# Side-chain substitutions in a nanobody against a bacterial VOC domain protein

The target was a bacterial protein containing a VOC (vicinal oxygen chelate) domain, and the sequence used may represent only one domain of it.

Target sequence: MQIRHVIIKVDDQDKALAFYTSVLGFRKSQDRPGRVRWLTVASPRGPKGVELVLESNAHAPARASQKALYDAVFPAAILSTKDIAAEYQRLKGLGVKFRGKPKKMGSSTFVFFDDTCGNYIVLLQSEP

Starting nanobody: QVQLVESGGGVVQPGRSLRLSCAASGSNTRNMIMGWYRQAPGKQRELVASIYSLLGLINYADSVKGRFTISRDNSKNTMYLQMNSLKPEDTAVYYCYADIGYDSDDPDDSPYIYWGQGTQVTVSS

The site combined target strands bearing hydrophobic residues (Ile78, Met105, Phe110, Phe112, Val122) and basic ones (Arg99, Lys103) with neighbouring loops, including Val73 to Pro75. The nanobody's CDR2 covered much of the hydrophobic surface, CDR3 faced the basic residues, and CDR1 reached both regions. Numbering runs sequentially along each chain and follows no antibody scheme.

All structures were computer models, and all effects on binding were predicted from them, not measured. Each candidate was made by mutating the current lead, the best nanobody up to that point, and was compared with it.

## Leu57→Phe

In CDR2, Leu57 lay against the target's Met105, Ser108 and Phe110. Replacing it with phenylalanine was predicted to impair binding. The ring kept these partners and reached target Leu124, but the binder's Ile33 lost contact with target Phe110. The added bulk may have disturbed the packing around that shared residue.

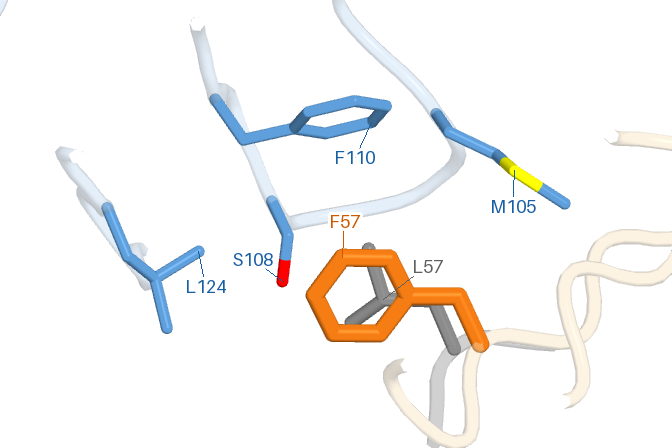
Leu57→Phe beside target Met105, Ser108, Phe110 and Leu124, with the old side chain in gray, the new one in orange and target residues in blue. The close-ups each come from a single predicted structure, whose polar contacts are dashed; the text follows the consensus of the predictions, so the two can differ.

## Ser50→Ala + Ile51→Leu + Pro107→Trp

Ser50 and Ile51 of CDR2 only grazed target Met105, while Pro107 of CDR3 brushed target Lys92, Phe98, Gly100 and Lys101. The combination left predicted affinity essentially unchanged, and the lead was retained. Ala50 and Leu51 remained peripheral and Trp107 found no stable partner, although the binder's Tyr102 gained contact with target Val73. These positions probably contributed little to the interface.

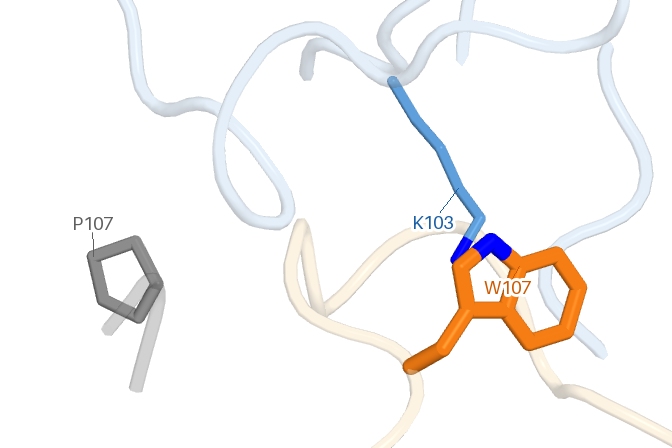
Pro107→Trp with target Lys103, the old binder superimposed on the new pose.

## Tyr52→Asn + Tyr102→His + Pro107→Ile

Tyr52 of CDR2 rested on target Met105 and Phe110. In CDR3, Tyr102 lay against target Arg99 and Gly100, with a backbone hydrogen bond to the former, and Pro107 sat at the margin. Together, the mutations were expected to reduce affinity. Asn52 no longer reached target Phe110, His102 exchanged the tyrosine's contacts for a backbone hydrogen bond with target Gly100, and Ile107 merely skimmed target Lys101. Lost tyrosine packing was a plausible cause, but the individual effects could not be separated.

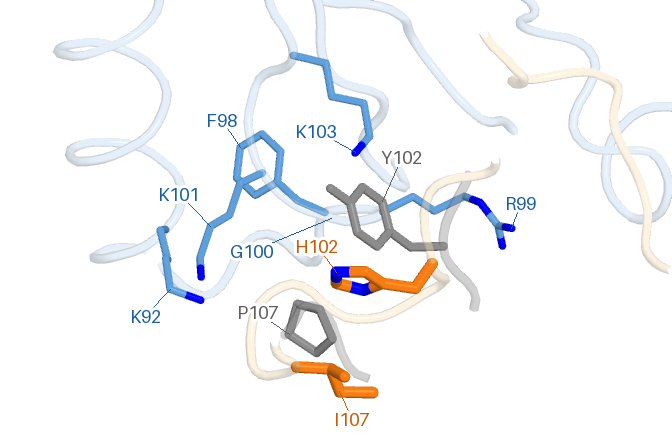
Tyr102→His and Pro107→Ile with target Lys92, Phe98, Arg99, Gly100, Lys101 and Lys103.

## Leu55→Phe

The CDR2 residue Leu55 nestled among target Ile78, Phe110 and Val122. Phenylalanine here was predicted to impair binding severely. It touched the same residues, and the binder's Tyr52 gained target Phe112, so the contacts did not explain the result. A rigid ring may simply have fitted this hydrophobic spot less well than leucine.

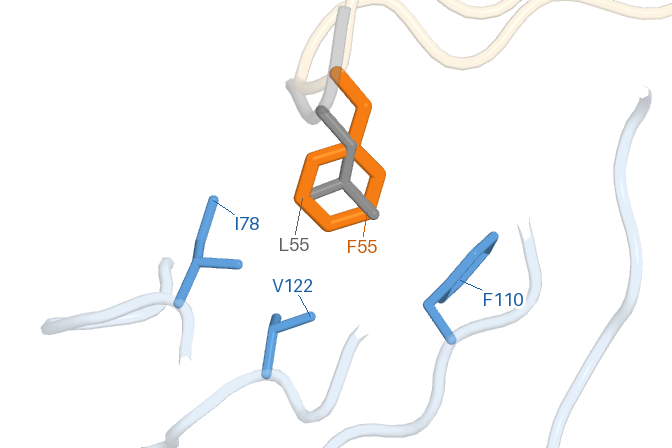
Leu55→Phe among target Ile78, Phe110 and Val122.

## Ser50→Ile

The binder's Ser50 made only glancing contact with target Met105. A large reduction in affinity was expected from this mutation, even though Ile50 packed against the methionine. Since alanine had been tolerated in an earlier combination, the position probably had room only for a small side chain.

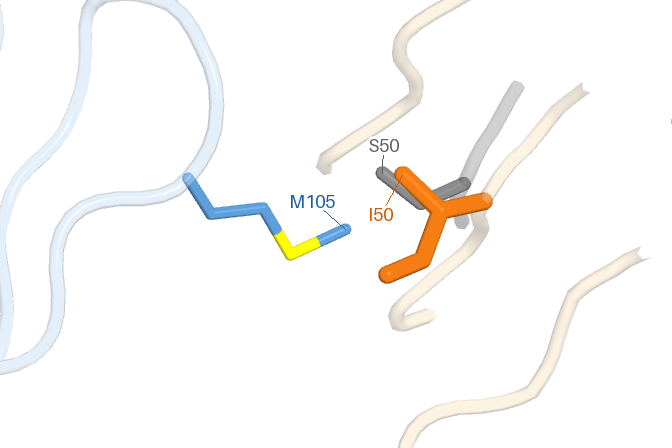
Ser50→Ile next to target Met105.

## Ser104→Gly

Ser104, in CDR3, lightly touched target Arg99. Removing its side chain made no appreciable difference to predicted binding, and the mutation was not kept. Gly104 had no persistent partner, and the binder's Asn31 lost its hydrogen bond to the backbone of target Val73. The serine appeared dispensable.

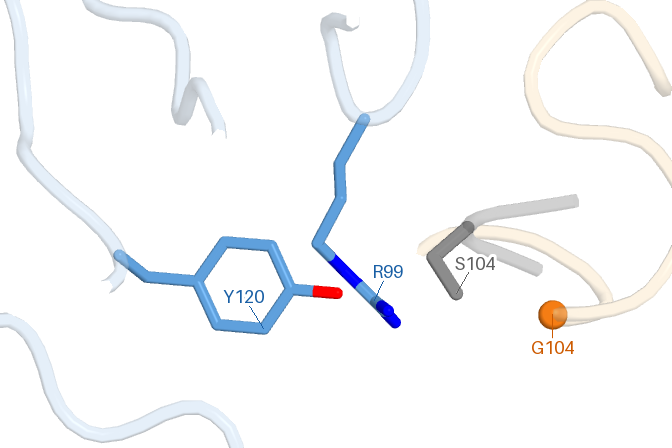
Ser104→Gly with target Arg99 and Tyr120.

## Ile58→Val

Ile58 of CDR2 sat at the fringe of target Met105. With valine, expected affinity stayed about level, so the lead stood. The shorter side chain made the same faint contact, suggesting that the missing carbon had done little at the interface.

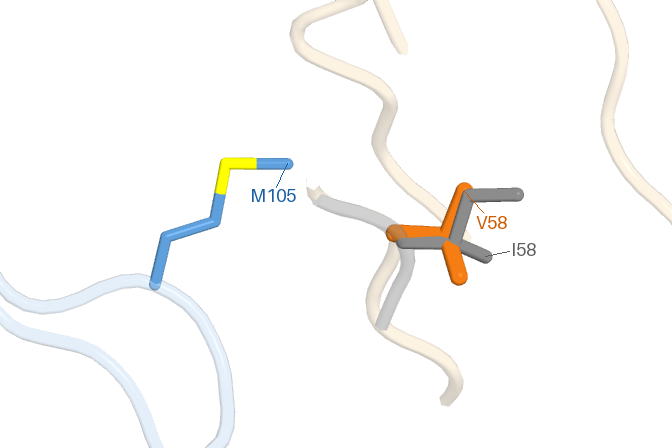
Ile58→Val near target Met105.

## Asp103→Glu

The CDR3 residue Asp103 scarcely reached target Arg99. Lengthening it to glutamate was predicted to improve binding, and this candidate became the current lead. Glu103 formed a backbone-to-backbone hydrogen bond with target Lys101. Because the charge was unchanged and the bond involved main-chain atoms, the benefit may have come from a better-seated loop.

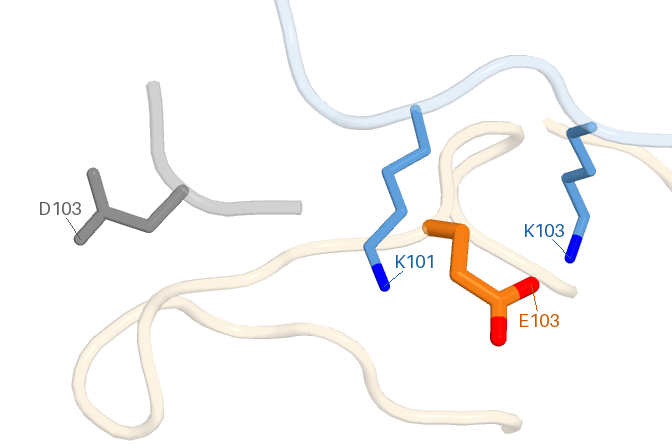
Asp103→Glu with target Lys101 and Lys103, the old binder superimposed on the new pose.

## Ile51→Ser

In the lead carrying Glu103, Ile51 had only marginal contact with target Met105. Serine was predicted neither to improve nor to impair binding noticeably, and was not adopted. It grazed the methionine as leucine had, so the interface seemed indifferent to the side chain here.

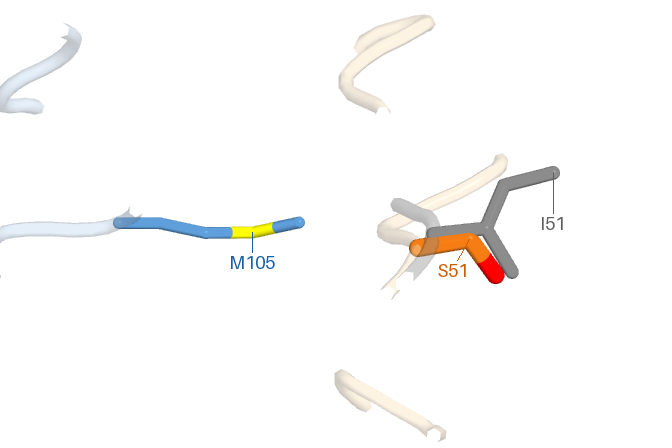
Ile51→Ser near target Met105.

## Tyr52→Val

The ring of the binder's Tyr52 covered target Met105 and Phe110. Exchanging it for valine was expected to reduce affinity sharply. Val52 still touched both, but the binder's Tyr102 lost its packing against target Arg99. A short, branched side chain probably could not replace the broad aromatic face, in keeping with the earlier asparagine candidate.

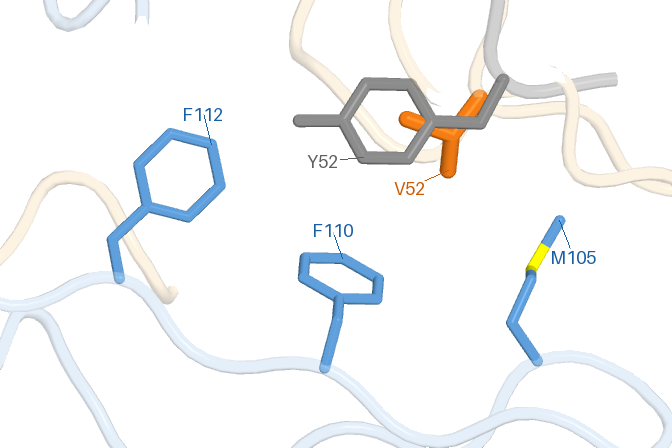
Tyr52→Val with target Met105, Phe110 and Phe112.

## Leu55→Phe + Gly101→Trp + Asp105→Tyr

Leu55 contacted target Ile78, Phe110 and Val122. In CDR3, Gly101 lay just within reach of target Lys103 and Phe110, and Asp105 of target Lys101. This candidate was predicted to impair binding.

Phe55 added target Phe112 to its partners, Trp101 spread across target Lys103 and Phe110 to Phe112, and Tyr105 leaned on target Arg99. The binder's Tyr102 and Ser104 gained backbone hydrogen bonds and its Glu103 a salt bridge with target Arg99, while its Asn59 left target Gly106. Phe55, unfavorable alone, was the likeliest liability, and the effects of the other mutations remained unresolved.

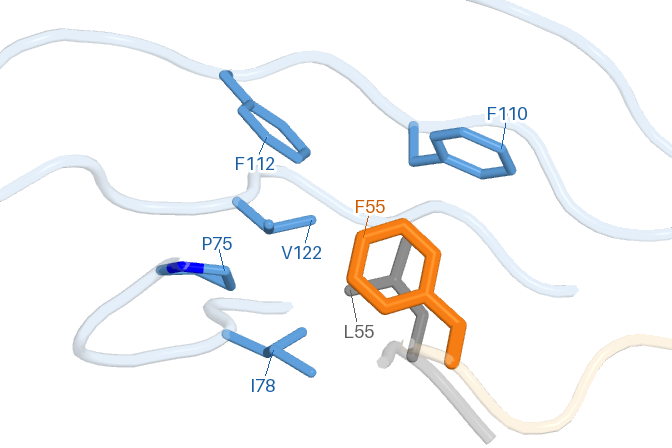
Leu55→Phe with target Pro75, Ile78, Phe110, Phe112 and Val122.

## Leu54→Phe

Leu54, in CDR2, rested on target Pro75. Expected affinity fell when it became phenylalanine. The ring also reached target Ile78, the binder's Tyr52 gained target Phe112, and its Tyr102 made a backbone hydrogen bond to target Arg99. These gains did not account for the decline, although crowding was possible, as at positions 55 and 57.

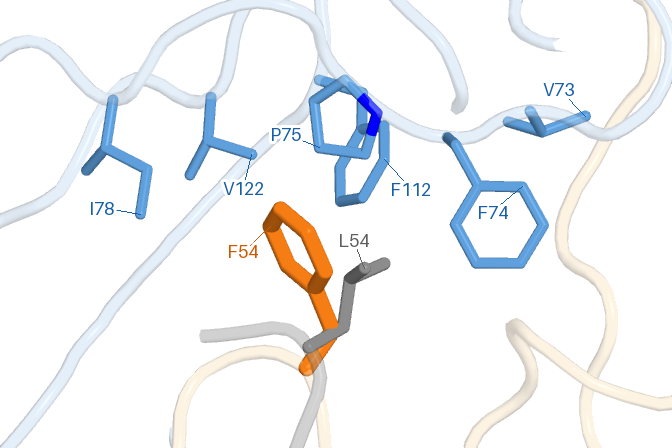
Leu54→Phe with target Val73, Phe74, Pro75, Ile78, Phe112 and Val122.

## Gly101→Pro

Lacking a side chain, the binder's Gly101 only skirted target Lys103 and Phe110. Proline was expected to enhance affinity and joined Glu103 in the current lead. Its ring packed against both target residues, and the binder's Glu103 gained a salt bridge with target Arg99. Proline probably supplied compact hydrophobic surface while restricting the flexibility of CDR3.

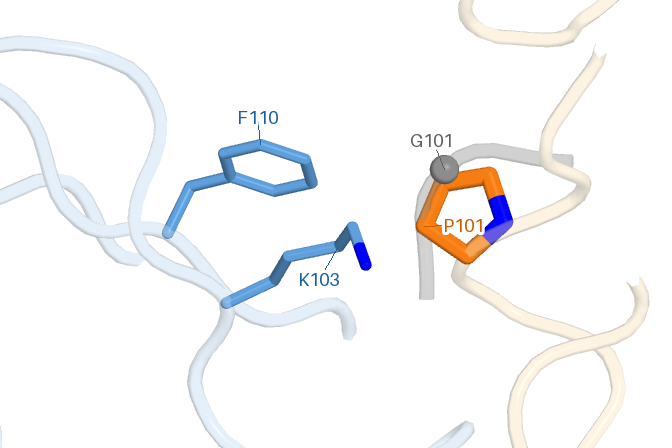
Gly101→Pro beside target Lys103 and Phe110.

## Leu54→Val + Ile100→Glu + Pro111→Lys

Leu54 now lay against target Phe74 and Pro75, whereas Ile100 and Pro111 of CDR3 had no lasting target contact. The combination was predicted to improve binding, and all three mutations were carried forward.

Val54 preserved the leucine's contacts, Glu100 formed a salt bridge with target Arg99, and Lys111 came close to the like-charged target Lys103. The binder's Glu103 gave up target Arg99, instead packing against target Lys101 and Lys103 and regaining its backbone bond with the former. The binder's Tyr102 lost contact with target Val73 and Phe112. The new charge pair may have helped, but no single mutation could be credited.

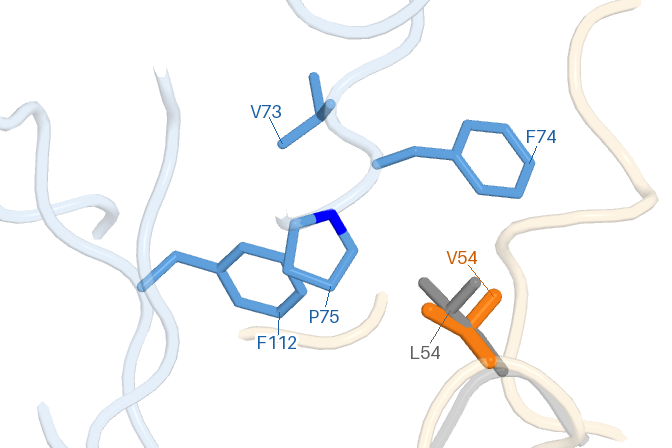
Leu54→Val with target Val73, Phe74, Pro75 and Phe112.

## Ser50→Ala + Tyr52→Arg + Glu100→Met

In the current lead, Ser50 bordered target Met105, Tyr52 covered target Met105 and Phe110, and Glu100 paired with target Arg99. These mutations were predicted to impair binding greatly. The complex could not be modelled with confidence, so no new contacts could be assigned. Placing a charge on a hydrophobic surface and removing the acid that faced an arginine were both plausible causes.

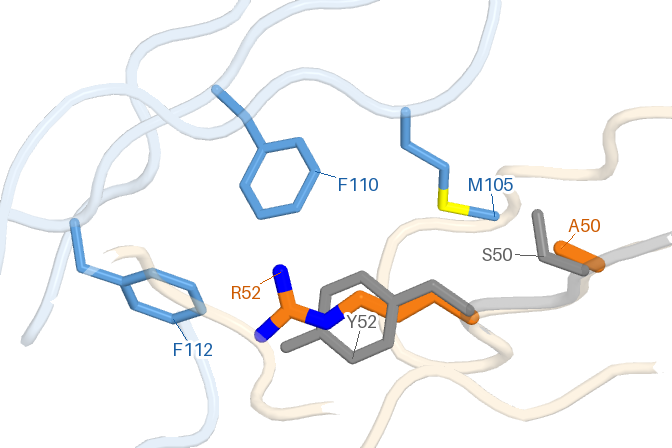
Tyr52→Arg and Ser50→Ala with target Met105, Phe110 and Phe112.

## Glu100→Asp

The binder's Glu100 held a salt bridge with target Arg99. Shortening it to aspartate was expected to reduce affinity. Asp100 lost the bridge and only brushed target Lys103. The binder's Asp105 also lost contact with target Gly100, and its Lys111 was no longer close to target Lys103. Charge alone seemed insufficient, with glutamate's extra methylene probably needed to reach the arginine.

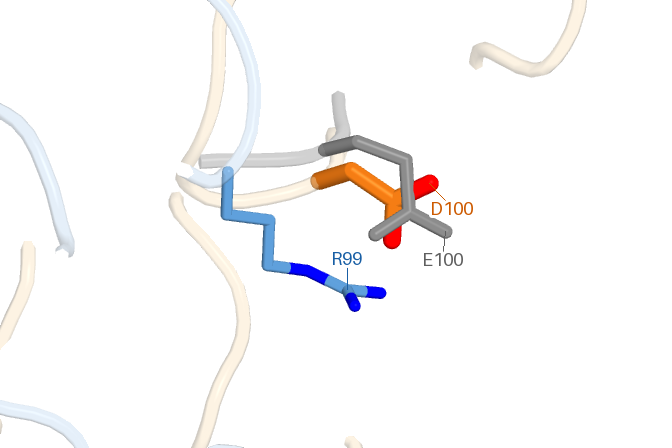
Glu100→Asp with target Arg99.

## The final design and the preferences of the site

The best design carried Leu54→Val + Ile100→Glu + Gly101→Pro + Asp103→Glu + Pro111→Lys. Its interface was modelled with confidence, and its predicted binding was far better than that of the starting nanobody.

Final sequence: QVQLVESGGGVVQPGRSLRLSCAASGSNTRNMIMGWYRQAPGKQRELVASIYSVLGLINYADSVKGRFTISRDNSKNTMYLQMNSLKPEDTAVYYCYADEPYESDDPDDSKYIYWGQGTQVTVSS

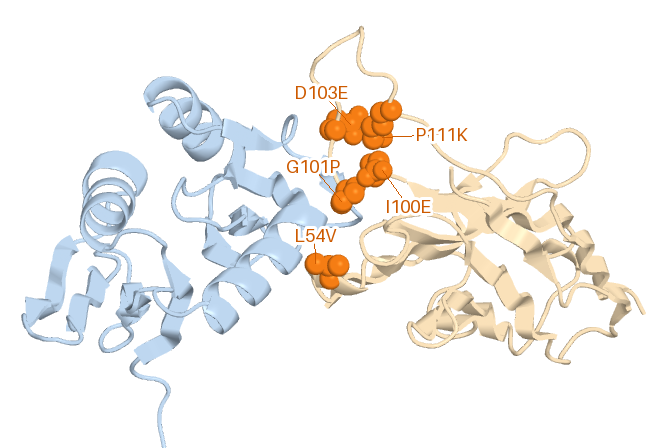
The final complex, with the target in pale blue, the binder in pale orange and side chains that differ from the start as orange spheres.

On the hydrophobic surface, the predictions favored Tyr52 over target Met105 and Phe110, Leu55 against target Ile78, Phe110 and Val122, and Leu57 beside target Ser108. Binder position 54 suited valine or leucine next to target Phe74 and Pro75, and position 50 a small residue. The binder's Asn31, Ile33 and Asn59 also contributed contacts but were never varied.

In CDR3, the predictions favored acids able to reach the target's basic residues, with Glu100 pairing with target Arg99, and Glu103 and the unmutated Asp99 with target Lys103. Between them, Pro101 packed against target Phe110 and Tyr102 against target Arg99. Binder positions 51, 58, 104 and 107 appeared to matter little, and Lys111 was never shown to help by itself.

The predictions argued against phenylalanine at binder positions 54, 55 and 57, added bulk at 50, replacement of Tyr52, and aspartate in place of glutamate at 100 or 103. Additional contacts often accompanied weaker predicted binding, so side chains of the appropriate size and reach appeared to serve this target better than larger ones.